The target is a bacterial acyltransferase: MINNNAVIISDQLTISIGKLCLIGLNFNVINSDFHGIEKNSRRGQASVKRKDVTIGDNVFVGNNVSILKGVIVGNNVVIANGSIVTKSIPDNAIVGGNPARIIRYL

The starting antibody Fv, numbered sequentially along each chain, is: VH: EVQLQQSGPELVKPGASVKMSCKASGYTFTSYDMHWVKQKPGQGLEWIGYINPFNGFIKYNEKFKGKATLTSDKSSSTAYMELSSLASEDSAVYYCARFPYTDPGHYWGQGTLVTVSA VL: NIMMTQSPSSLAVSAGEKVTMSCKSSQSLDIVDEDKKLLAWYQQKPGQSPKLLIYWASKRASGVPDRFTGSGSGTDFTLTISSVQAEDLAVYYCHQYLVGATFGGGTKLEIK

Here is the predicted structure of the unmutated complex.
């Protein structure tokens, strides 16, 4: 449980987590394959590799959830067990699946 | 038809508080966040925060924490904003608005003018 | 917070000319719903509340003339007015509604 803000920093990734979040077991942040497709971007763009993950307030993340780098998870969100989140989740959404899709509006 | 009807203009003294209302009609009040937005004369739009009337969740713009307090009343389909410790920079039009991502319609109230005068 | 940058801050054109204005977000506004980018464009005439022109980045709101076109995805968005008319005198705002809300600084359009 995260009652207050949390920040997890590495040299290639910042994960920011808001207040009142519950993060399940085996939470993962995964890389995008898009860099392997864009030839010019890999040649000289070291500063382009940073893609942060932001998780808002009052978020429930189920067990075995993976989130792609660069995704924003909004506030008041539920992410179902086993979800693979490849794009951002707006406020008040309940999502699940692989790839995660909106199940309903909270 | 969706309508957001705001309370009338307020003339208040520095240091006082004011509480304004936004009455919603034409939709299910608890299904959508109610946003509040500030606009000083001749300036742009500044987001204050929102309240989810279903579960009472509130998100503030950090700039307005301690200045604004958001509440709602499900039984009257009315959202409220209270501004405390008023100063001259708080003189503005304040809008309530609905910005759902699930629906095409974004709706704004007519605005509540707050004038802080010594 | 998602920052929104609008350009230009103002412009003046003759009636009938094409106008393009830009809005950039600090983060992608694409979401898990493939057809939606959570970017809107508003028109605000003097003394009035903002009026929705474009939602989901490219969809025209009901009653908005087809001379208004929204485009873009990710972080780069454009509002185009194909043939400006006198009643288009306004300030135009872009708006993200992915997480909370953030407004661009506005583009003031004047008609010569």
């Amino acid at each position: 449980m995260i009652n207050n803000n949390a920040v997890i920093i590495s040299d290639q990734l910042t994960i920011s987590i808001g207040k009142l979040c519950l993060i399940g077991l085996n939470f993962n942040v995964i890389n995008s394959d898009f860099h392997g497709i864009e030839k010019n971007s890999r040649r000289g763009q070291a500063s382009v590799k940073r893609k942060d993950v932001t998780i808002g307030d009052n978020v429930f993340v189920g067990n075995n959830v993976s989130i792609l780098k660069g995704v924003i998870v909004g506030n008041n969100v539920v992410i179902a067990n086993g979800s693979i989140v490849t794009k951002s989740i707006p406020d008040n959404a309940i999502v699940g699946g692989n790839p995660a899709r909106i199940i309903r509006y909270l | 038809e969706v309508q957001l009807q705001q309370s009338g203009p307020e003339l208040v003294k520095p240091g006082a508080s004011v509480k304004m209302s936004c009455k919603a009609s034409g939709y299910t009040f608890t299904s959508y966040d109610m946003h509040w937005v500030k606009q000083k004369p001749g300036q742009g739009l500044e987001w204050i925060g929102y309240i989810n009337p279903f579960n009472g969740f509130i998100k503030y713009n950090e700039k307005f924490k301690g200045k604004a307090t958001l509440t709602s009343d499900k039984s009257s389909s009315t959202a409220y904003m209270e501004l405390s410790s008023l100063a001259s920079e708080d003189s503005a039009v304040y809008y309530c608005a609905r910005f759902p991502y699930t629906d095409p319609g974004h709706y704004w109230g007519q605005g509540t003018l707050v004038t802080v005068s010594a | 917070n998602i920052m929104m940058t609008q350009s230009p801050s103002s412009l003046a054109v003759s009636a009938g000319e094409k106008v393009t204005m830009s809005c950039k977000s600090s983060q992608s506004l694409d979401i898990v719903d493939e057809d939606k980018k959570l970017l809107a464009w508003y028109q605000q005439k003097p003394g009035q509340s903002p009026k929705l022109l474009i939602y989901w980045a490219s969809k025209r709101a009901s009653g908005v003339p087809d001379r208004f076109t929204g485009s873009g995805s990710g972080t780069d968005f454009t509002l185009t007015i194909s043939s400006v008319q006198a009643e288009d005198l306004a300030v135009y705002y872009c708006h993200q509604y992915l997480v909370g809300a953030t407004f661009g600084g506005g583009t003031k359009l004047e008609i010569k």

Every structure and binding outcome here comes from computation rather than measurement.

What happens when light-chain V32T adds a hydroxyl to CDR-L1? Predicted affinity stays about the same. Like valine, threonine rests against target K87 and I102 and shares a backbone hydrogen bond with S88. It exchanges packing against target A100 for a hydrogen bond to that residue's backbone, apparently an even trade. The starting design remains the current lead.

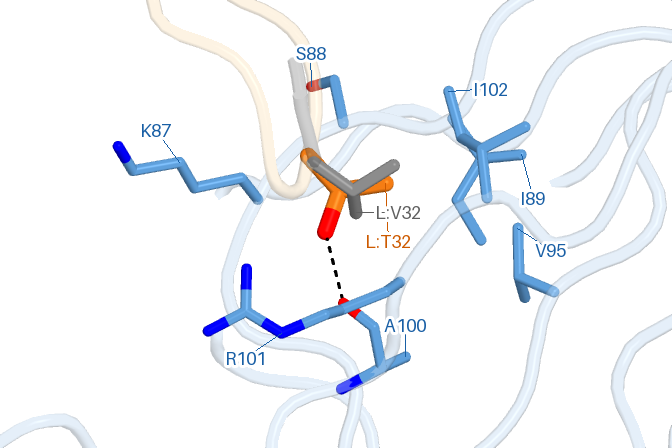
Light-chain V32T, with the old side chain in gray, the new one in orange, and target residues including K87, S88, A100 and I102 in blue. Dashes in these pictures mark polar contacts in a single prediction; the description keeps to bonds found in a majority of the models.

How does the neighboring substitution, light-chain I31F, fare? It is predicted to weaken binding and is dropped. Phenylalanine meets target S88 and P90 just as isoleucine does, but heavy-chain Y101 loses its packing against target Y105. The differently shaped side chain may shift how the surrounding loops settle.

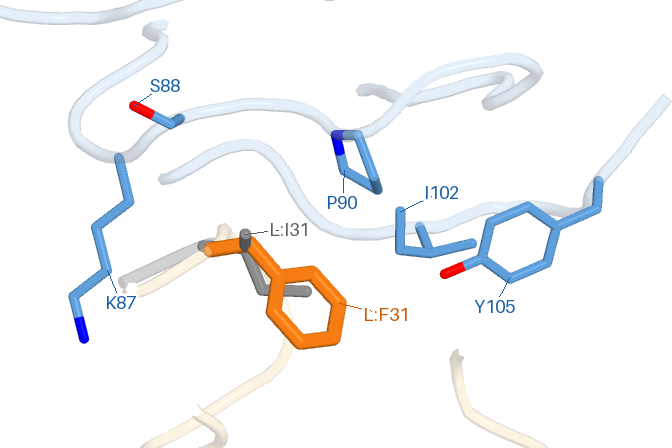
Light-chain I31F with target S88, P90 and Y105.

Does removing a negative charge with light-chain D30N matter? The calculation shows little difference. This CDR-L1 aspartate only grazes target S88, and asparagine merely brushes K87 and S88, so there seems to be little to gain or lose.

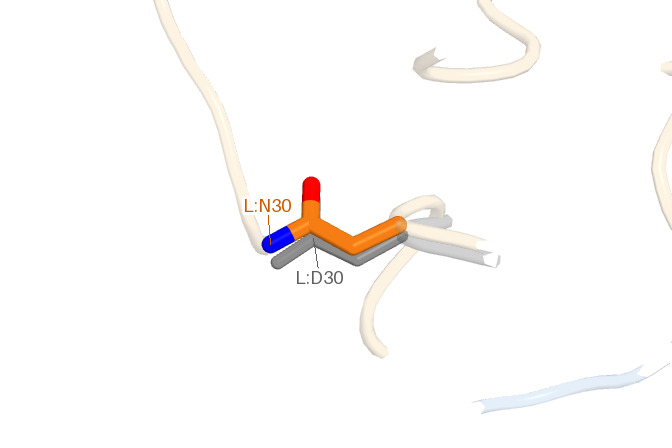
Light-chain D30N, with no target residue close enough to draw.

What about heavy-chain S31T + Y50K? The pair is about as likely to bind as the current lead, by the model. In CDR-H1, serine has no steady target contact, and threonine just reaches target L106. In CDR-H2, tyrosine's packing and hydrogen bond with target D91 give way to a lysine salt bridge. Both side chains can partner a carboxylate, which may explain the even result.

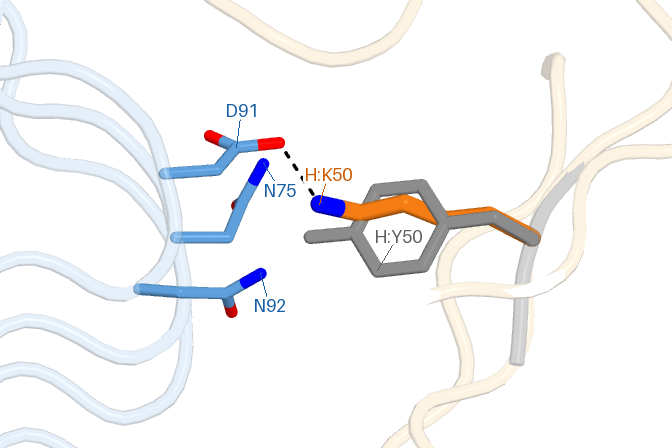
Heavy-chain Y50K with target N75, D91 and N92.

What does heavy-chain S31V + Y101A do? Predicted binding holds level. Valine makes only glancing contact with target L106. In CDR-H3, alanine gives up most of tyrosine's packing against target P90 and Y105. This suggests that the ring is dispensable despite its contacts, although the trial does not separate the two substitutions.

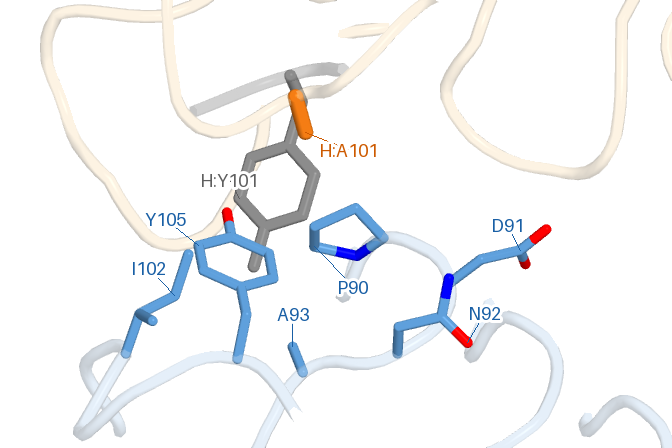
Heavy-chain Y101A with target P90, N92 and Y105.

How does heavy-chain F57L, in CDR-H2, compare? It is neither favored nor disfavored by the calculation. Phenylalanine lies across target D57, N58, N75 and N76, while leucine retains only D57. Heavy-chain K59 also loses its salt bridge to target D57 and its packing against N75, and heavy-chain D33 approaches the similarly charged target D91. On the other hand, heavy-chain Y50 gains a hydrogen bond to target N75, and heavy-chain K65 no longer sits near the positive target K19. These shifts may offset one another.

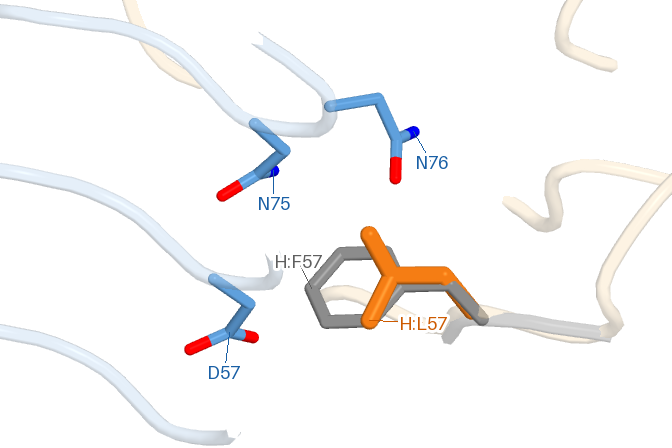
Heavy-chain F57L with target D57, N75 and N76, the old binder overlaid on the new pose.

Does a positive charge from heavy-chain S31R change anything? Predicted affinity hardly moves. Neither serine nor the much longer arginine forms a lasting contact with the target, so the charge appears to have no partner there.

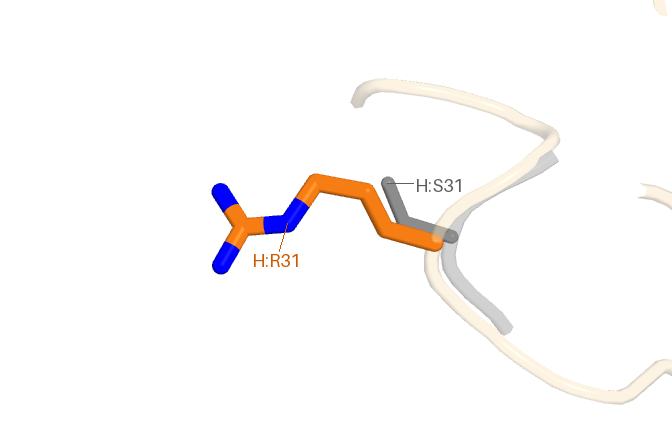
Heavy-chain S31R, with no target residue within drawing range.

What comes of heavy-chain Y50L + N55D, both in CDR-H2? Predicted affinity falls, and the pair is set aside. Leucine cannot reproduce tyrosine's hydrogen bond to target D91 and scarcely reaches that residue, while aspartate loses asparagine's hydrogen bond to target N76. Heavy-chain F57 also slips off target N76, and heavy-chain D33 sits near the negative target D91. Lost polar pairing is a plausible cause, but neither substitution can be blamed alone.

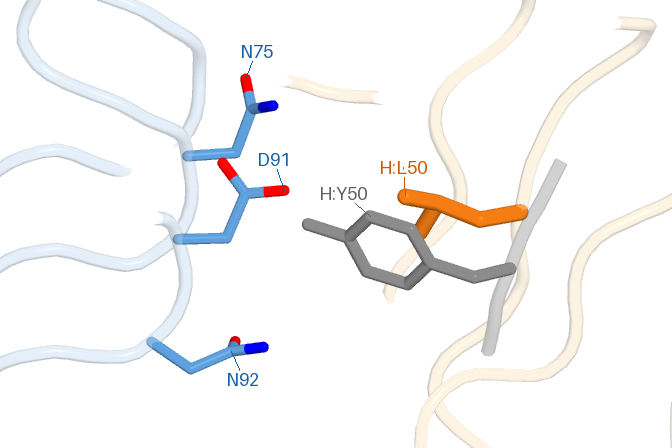
Heavy-chain Y50L with target N75, D91 and N92.

Where does heavy-chain S31Q leave the design? It comes out level with the current lead in the calculation. Glutamine can both donate and accept hydrogen bonds, yet like serine it finds no consistent partner on the target.

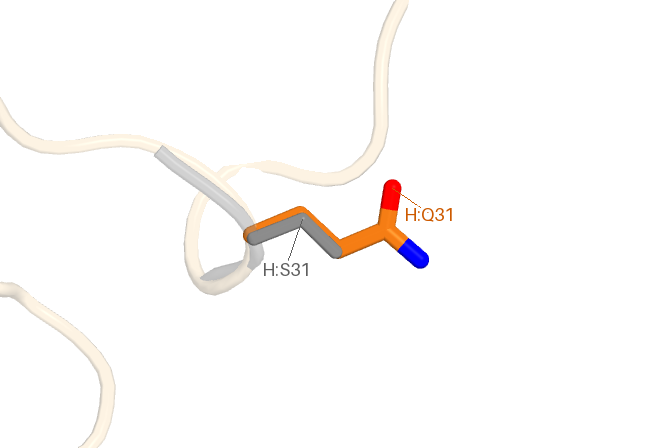
Heavy-chain S31Q, with no target residue near enough to appear.

What if light-chain D30P constrains the CDR-L1 backbone? Binding is predicted to stay much the same. Proline skims target S88, as aspartate does. Elsewhere, light-chain E34 gains packing and a salt bridge with target K87, and heavy-chain Y101 gains a hydrogen bond to target N92. The contacts do not explain why these additions bring no benefit.

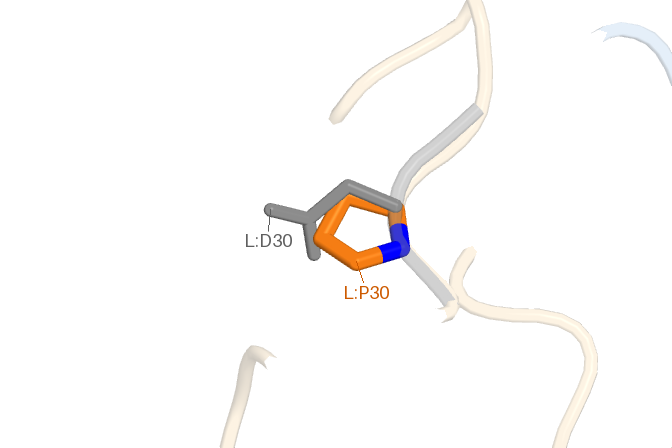
Light-chain D30P, with no target residue close enough to show.

What is the effect of the extra hydroxyl in heavy-chain F57Y? The model finds essentially no change in binding. Tyrosine preserves the ring's contacts with target D57, N58, N75 and N76 and adds hydrogen bonds to D57 and N75. Those bonds may only repay the cost of taking the polar groups away from water.

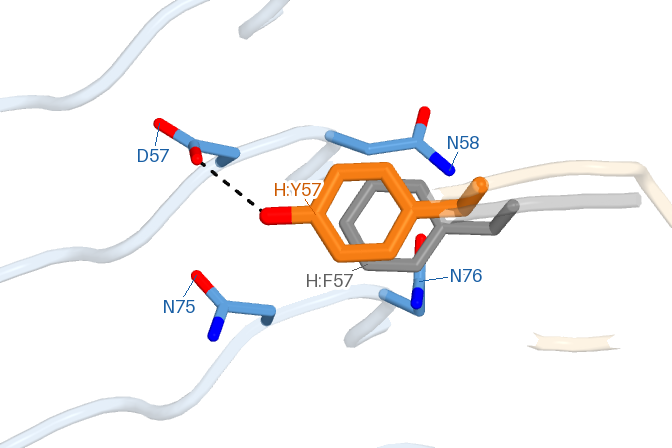
Heavy-chain F57Y with target D57, N58, N75 and N76.

How does heavy-chain S31Y + light-chain I31L turn out? The combination is predicted to diminish binding. Tyrosine adds only a faint touch on target L106. Leucine loses isoleucine's snug fit against target S88 and P90, just brushing K87 and S88. Heavy-chain Y101 comes away from target P90 and light-chain L98 from target S88, although light-chain E34 gains packing and a salt bridge with target K87. Together with light-chain I31F, this hints that isoleucine's shape helps seat the loop, though the tyrosine could also contribute.

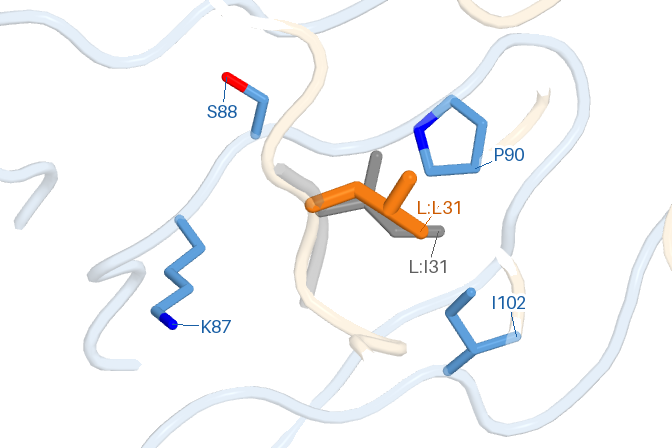
Light-chain I31L with target K87, S88, P90 and I102.

What about heavy-chain S31T + Y101W, which enlarges the CDR-H3 ring? Predicted affinity is roughly unchanged, so the starting design is still the current lead. Threonine, like serine, has no stable hold on the target. Tryptophan keeps the packing against target P90 and Y105 and extends it to D91. As the alanine trial also suggests, bulk seems to count for little here.

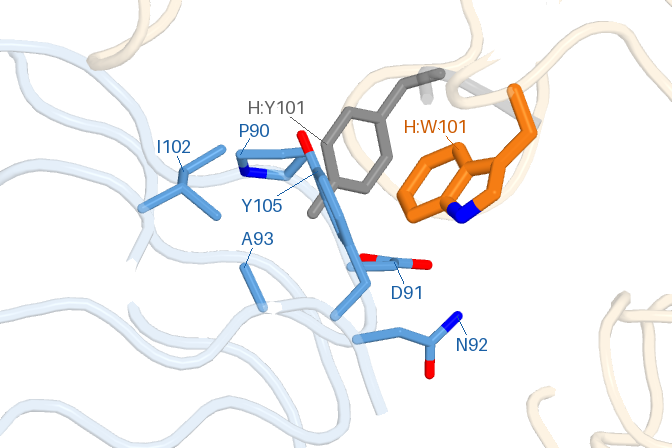
Heavy-chain Y101W with target P90, D91 and Y105.

What happens when heavy-chain Y101R puts a charge at that position? It is predicted to strengthen binding, and this design becomes the current lead. Arginine stays against target Y105 but gives up tyrosine's packing with P90, and light-chain I2 loses its contact with target I72. These losses do not explain the improvement. The positive charge may suit a surface that includes the acidic target D91, an advantage alanine and tryptophan would lack, but no salt bridge from the arginine appears.

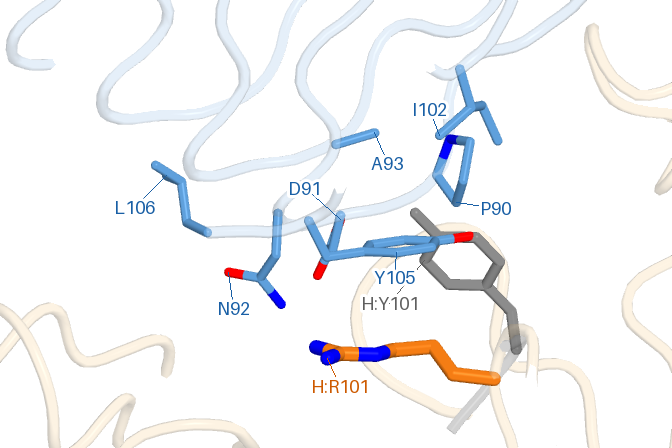
Heavy-chain Y101R with target P90, D91, N92 and Y105.

With that arginine in place, how does heavy-chain D33Q + light-chain V32M fare? Predicted affinity rises, and both substitutions are kept. Before the change, the valine lies against target K87, R101 and I102 and shares a backbone hydrogen bond with S88. Methionine keeps that packing and also reaches target I89, V95 and A100, with a backbone hydrogen bond now to target R101. Its long, flexible side chain plausibly fills a hydrophobic patch that valine and threonine are too short to cover.

In CDR-H1, glutamine replaces aspartate's hydrogen bond to target N92 with packing and removes a negative charge from the neighborhood of target D91. Heavy-chain Y50 gains a hydrogen bond to target N92, and heavy-chain N52 gains one to the backbone of target L106, while light-chain I31 loses its packing with target P90. Either substitution, or both, could account for the gain.

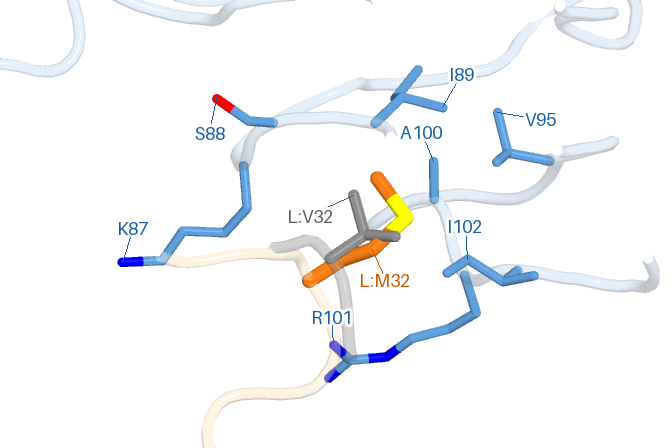
Light-chain V32M with target K87, I89, V95, A100, R101 and I102.

The best design overall carries heavy-chain D33Q + Y101R and light-chain V32M. Its interface is modeled with confidence, and the calculation favors it by a large margin over the start: VH: EVQLQQSGPELVKPGASVKMSCKASGYTFTSYQMHWVKQKPGQGLEWIGYINPFNGFIKYNEKFKGKATLTSDKSSSTAYMELSSLASEDSAVYYCARFPRTDPGHYWGQGTLVTVSA VL: NIMMTQSPSSLAVSAGEKVTMSCKSSQSLDIMDEDKKLLAWYQQKPGQSPKLLIYWASKRASGVPDRFTGSGSGTDFTLTISSVQAEDLAVYYCHQYLVGATFGGGTKLEIK

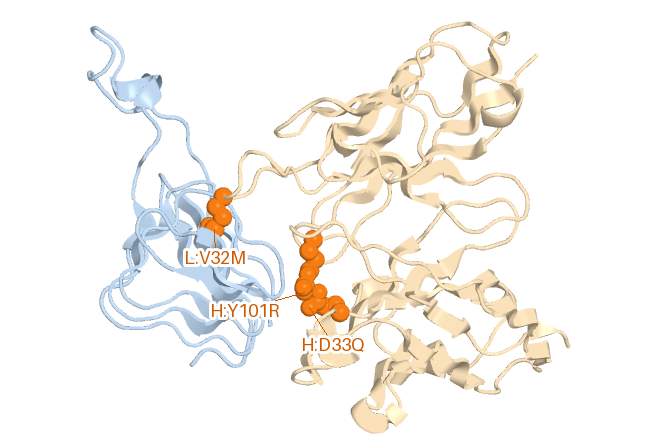
The whole final complex, with the target in pale blue, the binder in pale orange, and heavy-chain Q33 and R101 and light-chain M32 as orange spheres.

For this target, the predictions favor a binder that surrounds the loop from K87 to N92 and reaches the strands beside it. Light-chain L38 and L98 supply nonpolar contact with target P90, while the backbones of light-chain L98 and G100 hydrogen-bond to target D91. Heavy-chain position 50 appears to want a polar partner for that aspartate, such as tyrosine or lysine. Heavy-chain N55, F57 and K59 cover the patch around target D57, N75 and N76, with leucine or tyrosine tolerated in place of the phenylalanine.

The clearest predicted preference is for arginine at heavy-chain position 101, against target Y105. A long hydrophobic side chain at light-chain position 32 and a neutral amide at heavy-chain position 33 are favored as a pair. Heavy-chain position 31 and light-chain position 30 lie at the fringe and offer little. The calculations argue against replacing light-chain I31 with phenylalanine, or possibly leucine, and against removing the hydrogen bonds to target D91 and N76 together.